Client: The target is a DUF2922 domain-containing protein from Selenomonas: MKTTLKMILTLENGKTTTLSLAEPREDLTNAEVTEALDEIISKKAISAGGSPAAAIKRIYVQDVDDKALA

The starting binder is a nanobody: EVQLVESGGGLVQPGGSLRLSCAASGRSIRVYDMAWYRQAPGKGRELVAGITYSGSTEYADSVKGRFTISRDNAKNTLYLQMNSLRPEDTAVYYCAAGLFLLPPPGGFAESYFDYWGQGTLVTVSS

Modelled complex:
């Protein structure tokens, strides 16, 4: 099973971008992710297409489990 | 937004031990990858040890088996246990932090870290 943290951010231009972190720490909390993203936003540390990230839209964990075809 | 203050440096004889502390404030260290760097007089700053926000560690070859990096998230503090100290370990030691969501250019590269302490001097001499 593969676990990925997905973070959807709204850019200043109104479009969105998605950050992914593979195999996040198992006890990672929404508050911790929100703290880190707020700092990234305040520093304008991430941009897509020349537009800095401005707001958090959604944070979720995605689990993918591959089954071998018998 | 995190502030880092190192302590625990001093004068120690070869073969001795010291434990460095890096007290963080302003934000929990649970969201940072962290490292210890050192700079000897007249030399560039070099990585000593790194620890990810999730606890994975890396060490410079010159300190493997002698130094241990650790973090105590409850105390908001990073540590470096230094054993079997040698004169060549003499340097100013710096604590560094970088946000775990910004991907590092592998191996705890210096440019990854945005936040630095002011350093603590370790002198290993007879």
């Amino acid at each position: 099973m593969k676990t990925t943290l997905k973070m959807i951010l709204t850019l200043e231009n109104g479009k969105t971008t998605t950050l992914s972190l593979a195999e996040p720490r198992e006890d990672l909390t929404n508050a911790e992710v929100t703290e880190a993203l707020d700092e990234i936003i305040s520093k304008k540390a991430i941009s897509a297409g020349g537009s800095p990230a401005a707001a958090i839209k959604r944070i979720y964990v995605q689990d993918v489990d591959d089954k071998a075809l018998a | 937004e995190v502030q880092l203050v190192e302590s625990g440096g001093g004068l120690v004889q070869p073969g001795g031990s010291l434990r460095l502390s890096c007290a963080a404030s302003g934000r929990s260290i649970r969201v940072y990858d962290m490292a210890w760097y050192r700079q000897a007089p007249g030399k560039g700053r070099e990585l000593v040890a790194g620890i990810t926000y999730s606890g994975s560690t890396e060490y410079a070859d010159s300190v493997k088996g002698r130094f241990t990096i650790s973090r105590d998230n409850a105390k908001n503090t990073l540590y470096l246990q230094m054993n079997s100290l040698r004169p060549e370990d003499t340097a100013v030691y710096y604590c560094a932090a970088g946000l775990f969501l910004l991907p590092p250019p592998g191996g705890f590269a210096e440019s990854y870290f945005d936040y630095w302490g002011q350093g603590t001097l370790v002198t290993v001499s007879s």

Where does it sit?

Consultant: Against a target helix bearing Glu32, Glu35, Ala36, Glu39, Ile40 and Lys43, and the neighboring strands and loops. The binder's CDR1 meets mostly acidic residues, CDR2 lies against target Arg25, and CDR3 covers a hydrophobic patch. Numbering is sequential along each chain, with no antibody scheme. All structures here are modelled, and effects on binding are computed from them rather than measured. Each mutant is compared with the template, the best design so far.

Client: What does L99P do? Binder Leu99, in CDR3, rests against target Ala36 and Glu39.

Consultant: It is predicted to bind more weakly. No reliable pose emerges, but proline may restrict the loop's backbone unfavorably.

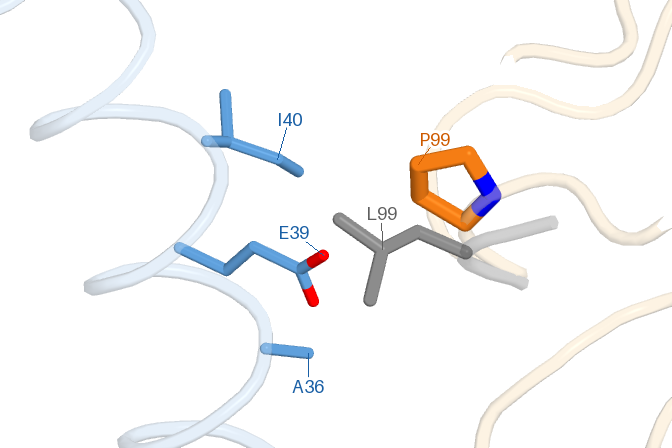
L99P near target Ala36, Glu39 and Ile40, with the old side chain gray, the new one orange and target residues blue. Dashes in these pictures mark polar contacts in a single prediction; some don't hold up in repeat predictions, and the text doesn't count them.

Client: And Y32P, in CDR1, where the tyrosine hydrogen-bonds to target Glu39?

Consultant: That scores far below the template, with no dependable placement. Proline removes the bonding hydroxyl and could also distort the loop.

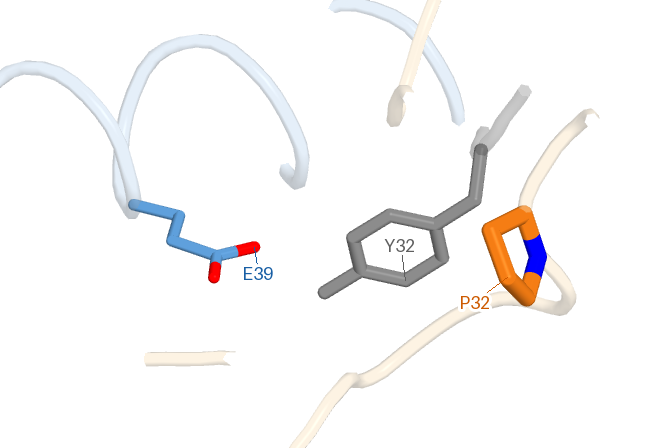
Y32P beside target Glu39.

Client: R30Y+V31R changes two CDR1 residues that touch target Glu32. Binder Arg30 forms salt bridges with it and with target Asp27, plus a backbone hydrogen bond to target Arg25.

Consultant: The pair is expected to hurt badly, and its pose is uncertain. Losing those salt bridges is a plausible cause, though the two mutations cannot be separated.

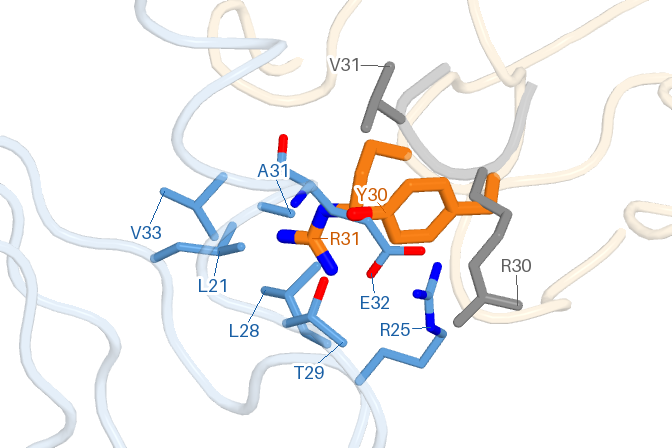
R30Y+V31R laid onto the template's pose, near target Arg25, Leu28 and Glu32.

Client: What about L101F+L102W in CDR3? Binder Leu101 touches target Met7, Ala36, Leu37 and Ile40, while binder Leu102 meets target Ile40, Ala45 and Ile46.

Consultant: It is predicted to be deleterious. The binding geometry is unresolved, but one or both rings may be too bulky for this patch.

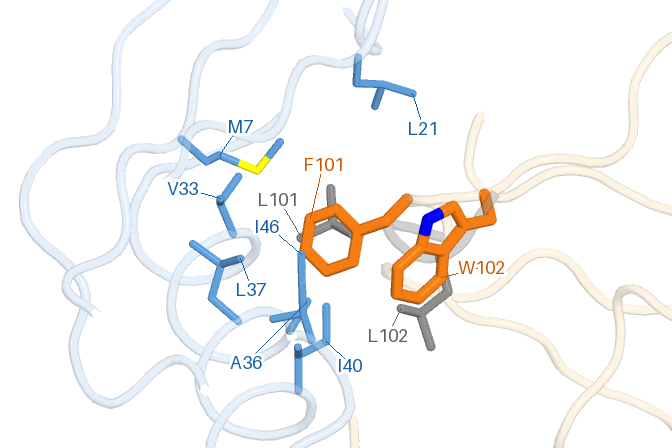
L101F+L102W among target residues including Met7, Leu37, Ile40 and Ile46.

Client: How does L99K+L101F+Y115R fare? Both leucines contact the target helix, and binder Tyr115, also in CDR3, hydrogen-bonds to target Glu39 and Lys43.

Consultant: Much weaker binding is predicted, without a trustworthy pose. Added positive charge might seem to suit an acidic helix, but disrupted packing and hydrogen bonding may outweigh it. No single mutation can be blamed.

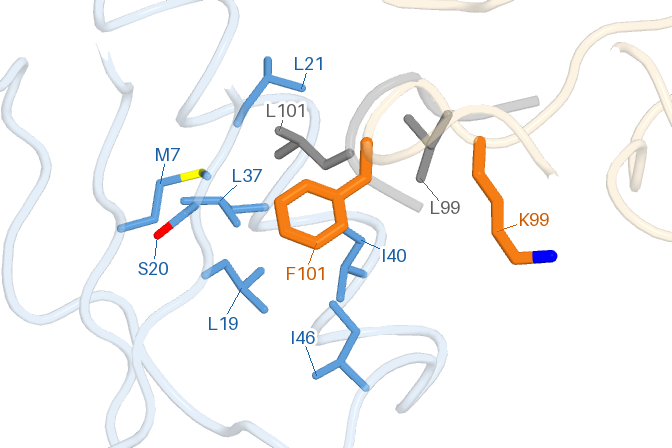
L99K and L101F laid onto the template's pose, with target Met7, Leu21, Leu37 and Ile40.

Client: S54F alters a CDR2 serine lying against target Arg25. What happens?

Consultant: It scores below the template. Phenylalanine still touches target Arg25, but binder Arg30 loses its backbone hydrogen bond to that residue, suggesting that the ring disturbs the local fit.

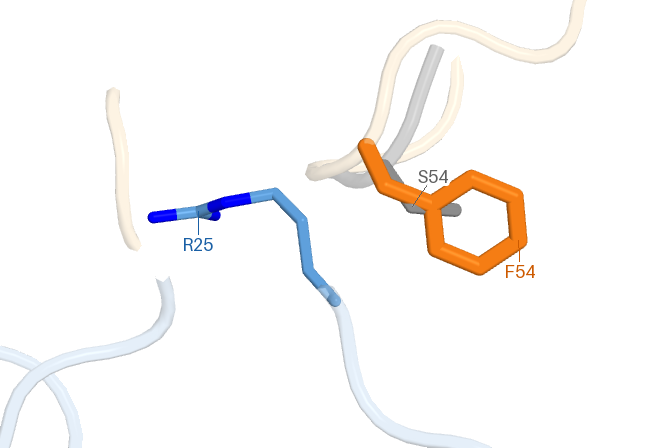
S54F beside target Arg25.

Client: And V31H alone? That CDR1 valine touches target Glu32.

Consultant: It is predicted to be strongly deleterious. With no convincing pose, I can only infer that a polar ring fits here less well than a branched aliphatic side chain.

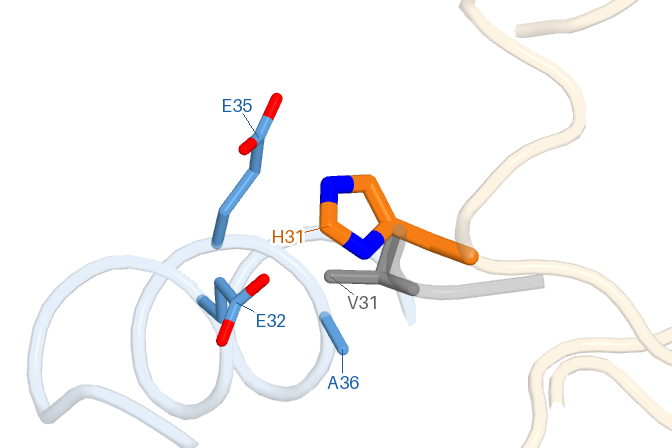
V31H near target Glu32, Glu35 and Ala36.

Client: What about L99N, replacing the leucine against target Ala36 and Glu39?

Consultant: It is predicted to bind far more tightly and becomes the template. Binder Asn99 hydrogen-bonds to target Glu39 and the backbone of target Ala36, while nestling against Ala36 and Ile40. Binder Val31 and Tyr32 gain packing against target Glu35 and Glu39 respectively, though binder Arg30 loses its backbone bond. The compact amide probably satisfies polar groups that leucine could only cover.

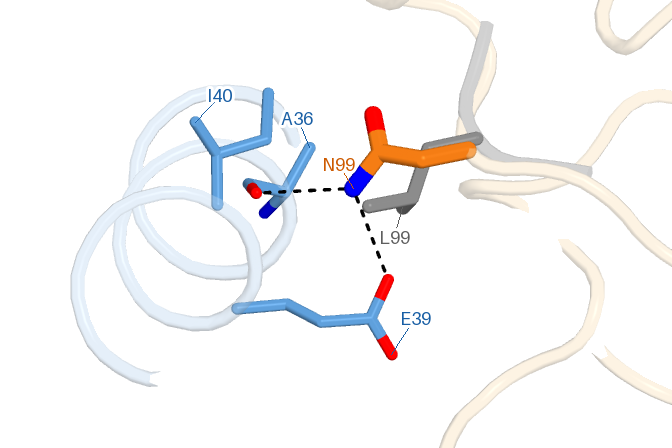
L99N with target Ala36, Glu39 and Ile40.

Client: L102V shortens the CDR3 leucine that meets target Ile40, Ala45 and Ile46. How does it compare?

Consultant: It is expected to hurt. Valine reaches only target Ile40, so leucine's length seems to matter. Binder Arg30 regains bonds to target Arg25 and Asp27, apparently without compensating.

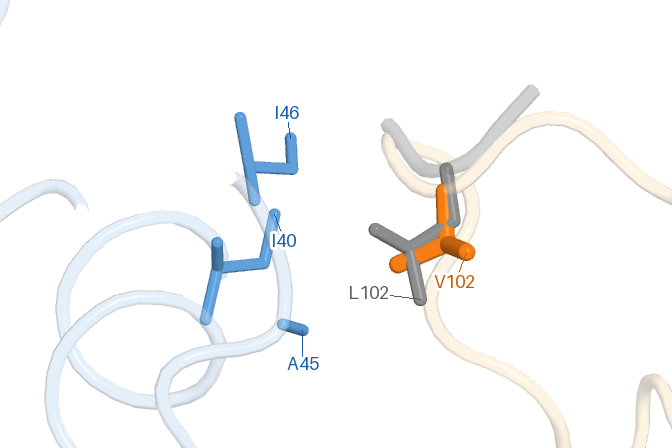
L102V near target Ile40, Ala45 and Ile46.

Client: And S54Q, at the serine beside target Arg25?

Consultant: The prediction is weaker binding. Glutamine keeps that contact and adds a hydrogen bond to the backbone of target Glu23, so its contacts do not explain the result.

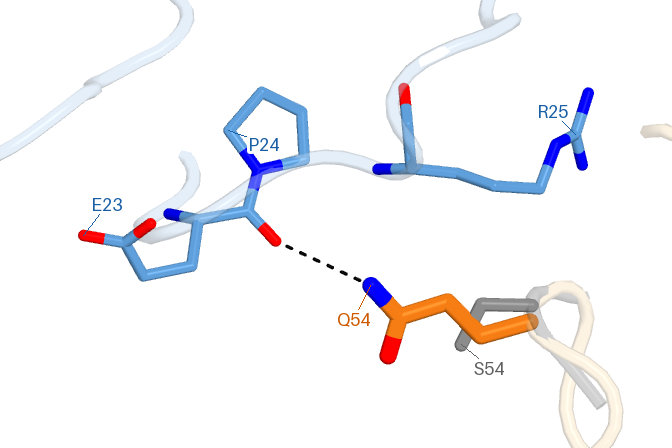
S54Q with target Glu23, Pro24 and Arg25.

Client: What does S28T+G98R do? In CDR1, Ser28 makes a backbone hydrogen bond to target Glu35; in CDR3, Gly98 has no consistent target contact.

Consultant: This mutant scores above the template, and both mutations are carried forward. Binder Thr28 only grazes target Glu35, and binder Arg98 finds no lasting partner on the target. Binder Arg30 recovers its bonds to target Arg25 and Asp27, while binder Asp114 loses its salt bridge to target Lys43. The benefit may be indirect, through loop shape or overall charge, and cannot be assigned to either mutation.

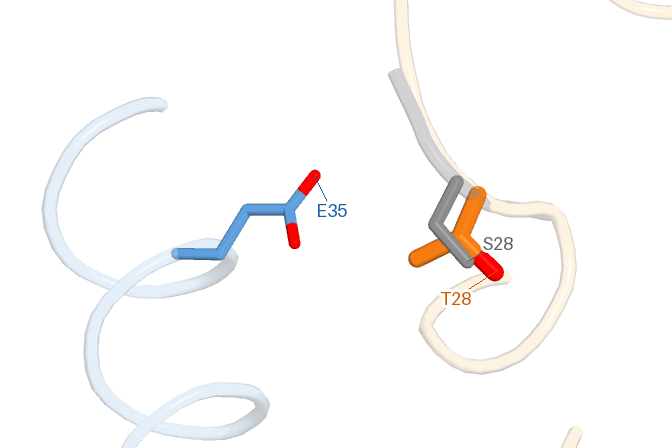
S28T beside target Glu35.

Client: How about I29F+V31I+P105Y? In CDR1, Ile29 makes no regular contact and Val31 touches target Glu32. In CDR3, Pro105 just brushes target Leu21.

Consultant: The combination is predicted to be beneficial and becomes the template. Binder Ile31 spans target Glu32, Glu35 and Ala36, and binder Tyr105 lies against target Leu21, while binder Phe29 has no steady contact. Binder Thr28 now hydrogen-bonds to target Glu35 as binder Arg27 lets go of it, and binder Pro103 reaches target Ile46. Broader packing is the likely reason, though individual contributions are unclear.

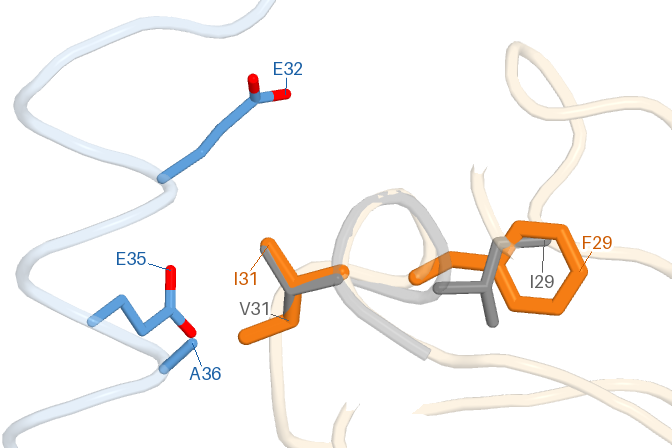
I29F and V31I with target Glu32, Glu35 and Ala36.

Client: Y115H replaces the tyrosine that hydrogen-bonds to target Glu39 and Lys43. What follows?

Consultant: It is predicted to be neutral, so the template stays. Histidine keeps both hydrogen bonds but loses the packing against target Glu39, and binder Asp114 regains its salt bridge to target Lys43. These changes may roughly cancel.

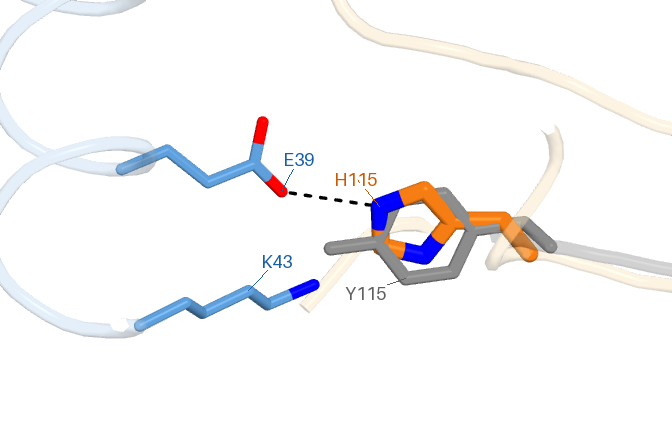
Y115H with target Glu39 and Lys43.

Client: And S54W+N99Y+Y105T? The serine touches target Arg25, the asparagine bonds to target Ala36 and Glu39, and the tyrosine covers target Leu21.

Consultant: It scores far below the template and cannot be placed reliably. Three contact points change together, so crowding, lost bonds and lost packing could all contribute.

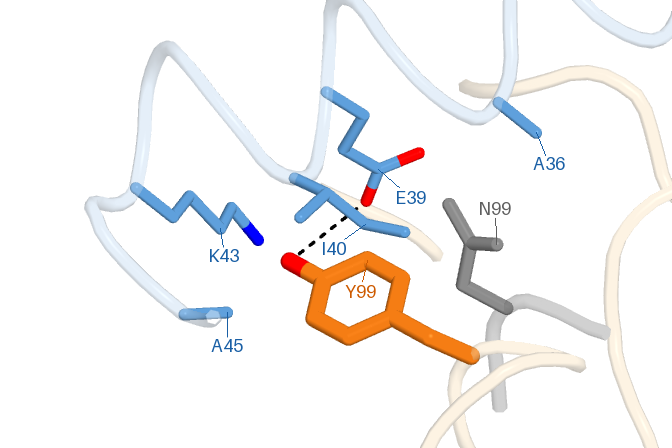
N99Y near target Ala36, Glu39, Ile40, Lys43 and Ala45.

Client: What about Y115F, at the tyrosine bonded to target Glu39 and Lys43?

Consultant: Predicted binding is about the same, and the template is retained. Phenylalanine makes neither hydrogen bond but rests against both residues, while binder Arg27 gains a salt bridge to target Glu35. Those hydrogen bonds appear dispensable when a ring remains.

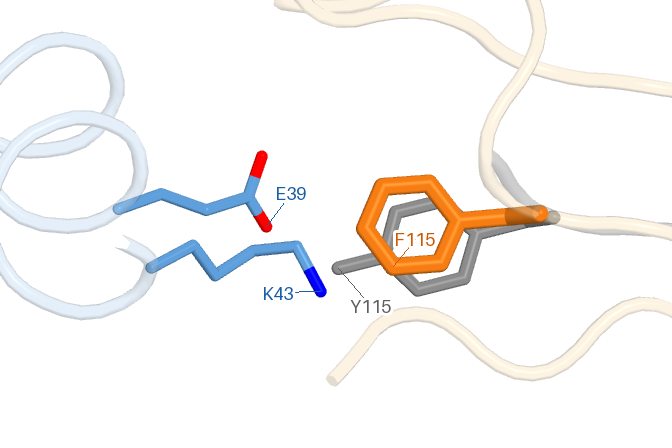
Y115F beside target Glu39 and Lys43.

Client: Y105S changes the CDR3 tyrosine against target Leu21. How does that fare?

Consultant: It is predicted to bind more weakly. Serine makes no sustained target contact, and binder Pro103 loses its contact with target Ile46. The ring probably supplies useful packing and may help position the loop.

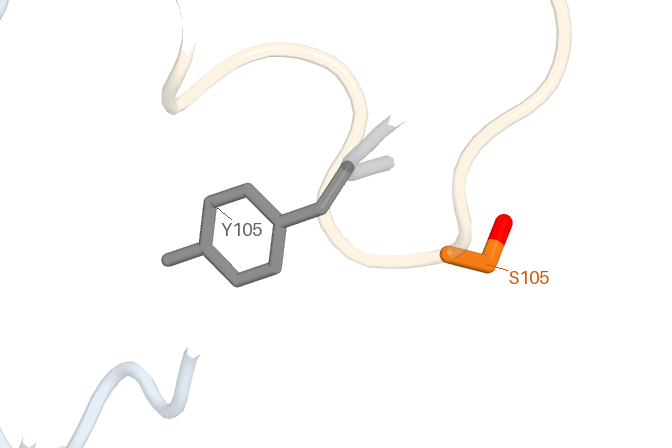
Y105S, with the template laid onto the mutant's pose and no target residue close enough to draw.

Client: And N99Y alone? The asparagine bonds to target Glu39 and the backbone of target Ala36.

Consultant: It is expected to hurt greatly. Tyrosine still bonds to target Glu39 and touches target Ile40, but loses the contacts with target Ala36. Binder Arg30 also loses its bonds to target Arg25 and Asp27. The ring is probably too large to sit against the helix backbone as asparagine does.

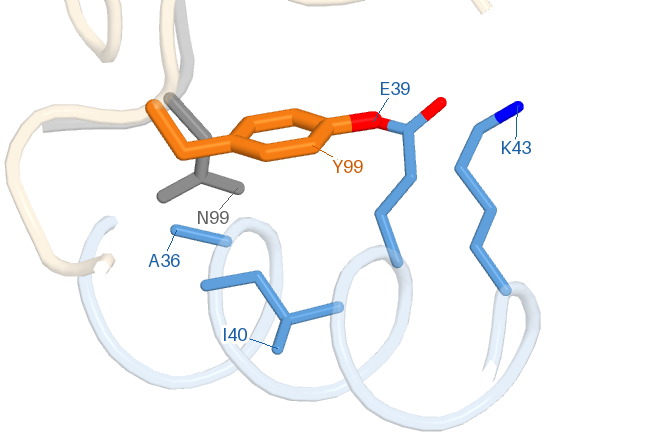
N99Y with target Ala36, Glu39, Ile40 and Lys43.

Client: Which design comes out best overall?

Consultant: The one carrying S28T+I29F+V31I+G98R+L99N+P105Y. It is predicted to bind far more tightly than the starting nanobody, with a confidently modelled interface: EVQLVESGGGLVQPGGSLRLSCAASGRTFRIYDMAWYRQAPGKGRELVAGITYSGSTEYADSVKGRFTISRDNAKNTLYLQMNSLRPEDTAVYYCAARNFLLPPYGGFAESYFDYWGQGTLVTVSS

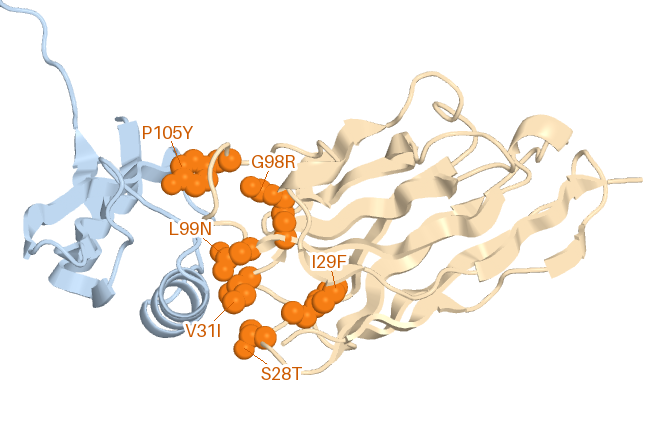
The final complex, with the target pale blue, the binder pale orange and side chains that differ from the start as orange spheres.

Client: So what does this target want from a binder?

Consultant: The predictions favor a compact polar side chain at binder position 99, where asparagine bonds to target Glu39 and the helix backbone. Beside it they favor hydrophobic coverage: binder Phe100, Leu101 and Leu102 over the patch from target Met7 and Leu21 to Ile40 and Ile46, with binder Tyr105 adding a ring against target Leu21.

In CDR1, the favored design has Arg27 and Arg30 pairing with target acids, a branched aliphatic residue at 31, and Tyr32 bonding to target Glu39. In CDR2, Tyr53 and a small Ser54 meet target Arg25. Binder position 115 accepts tyrosine, histidine or phenylalanine about equally.

On the binder, the predictions argue against proline at 32 or 99, tyrosine at 99, histidine at 31, larger residues at 54, trimming 102 to valine or 105 to serine, and enlarging 101 and 102 together.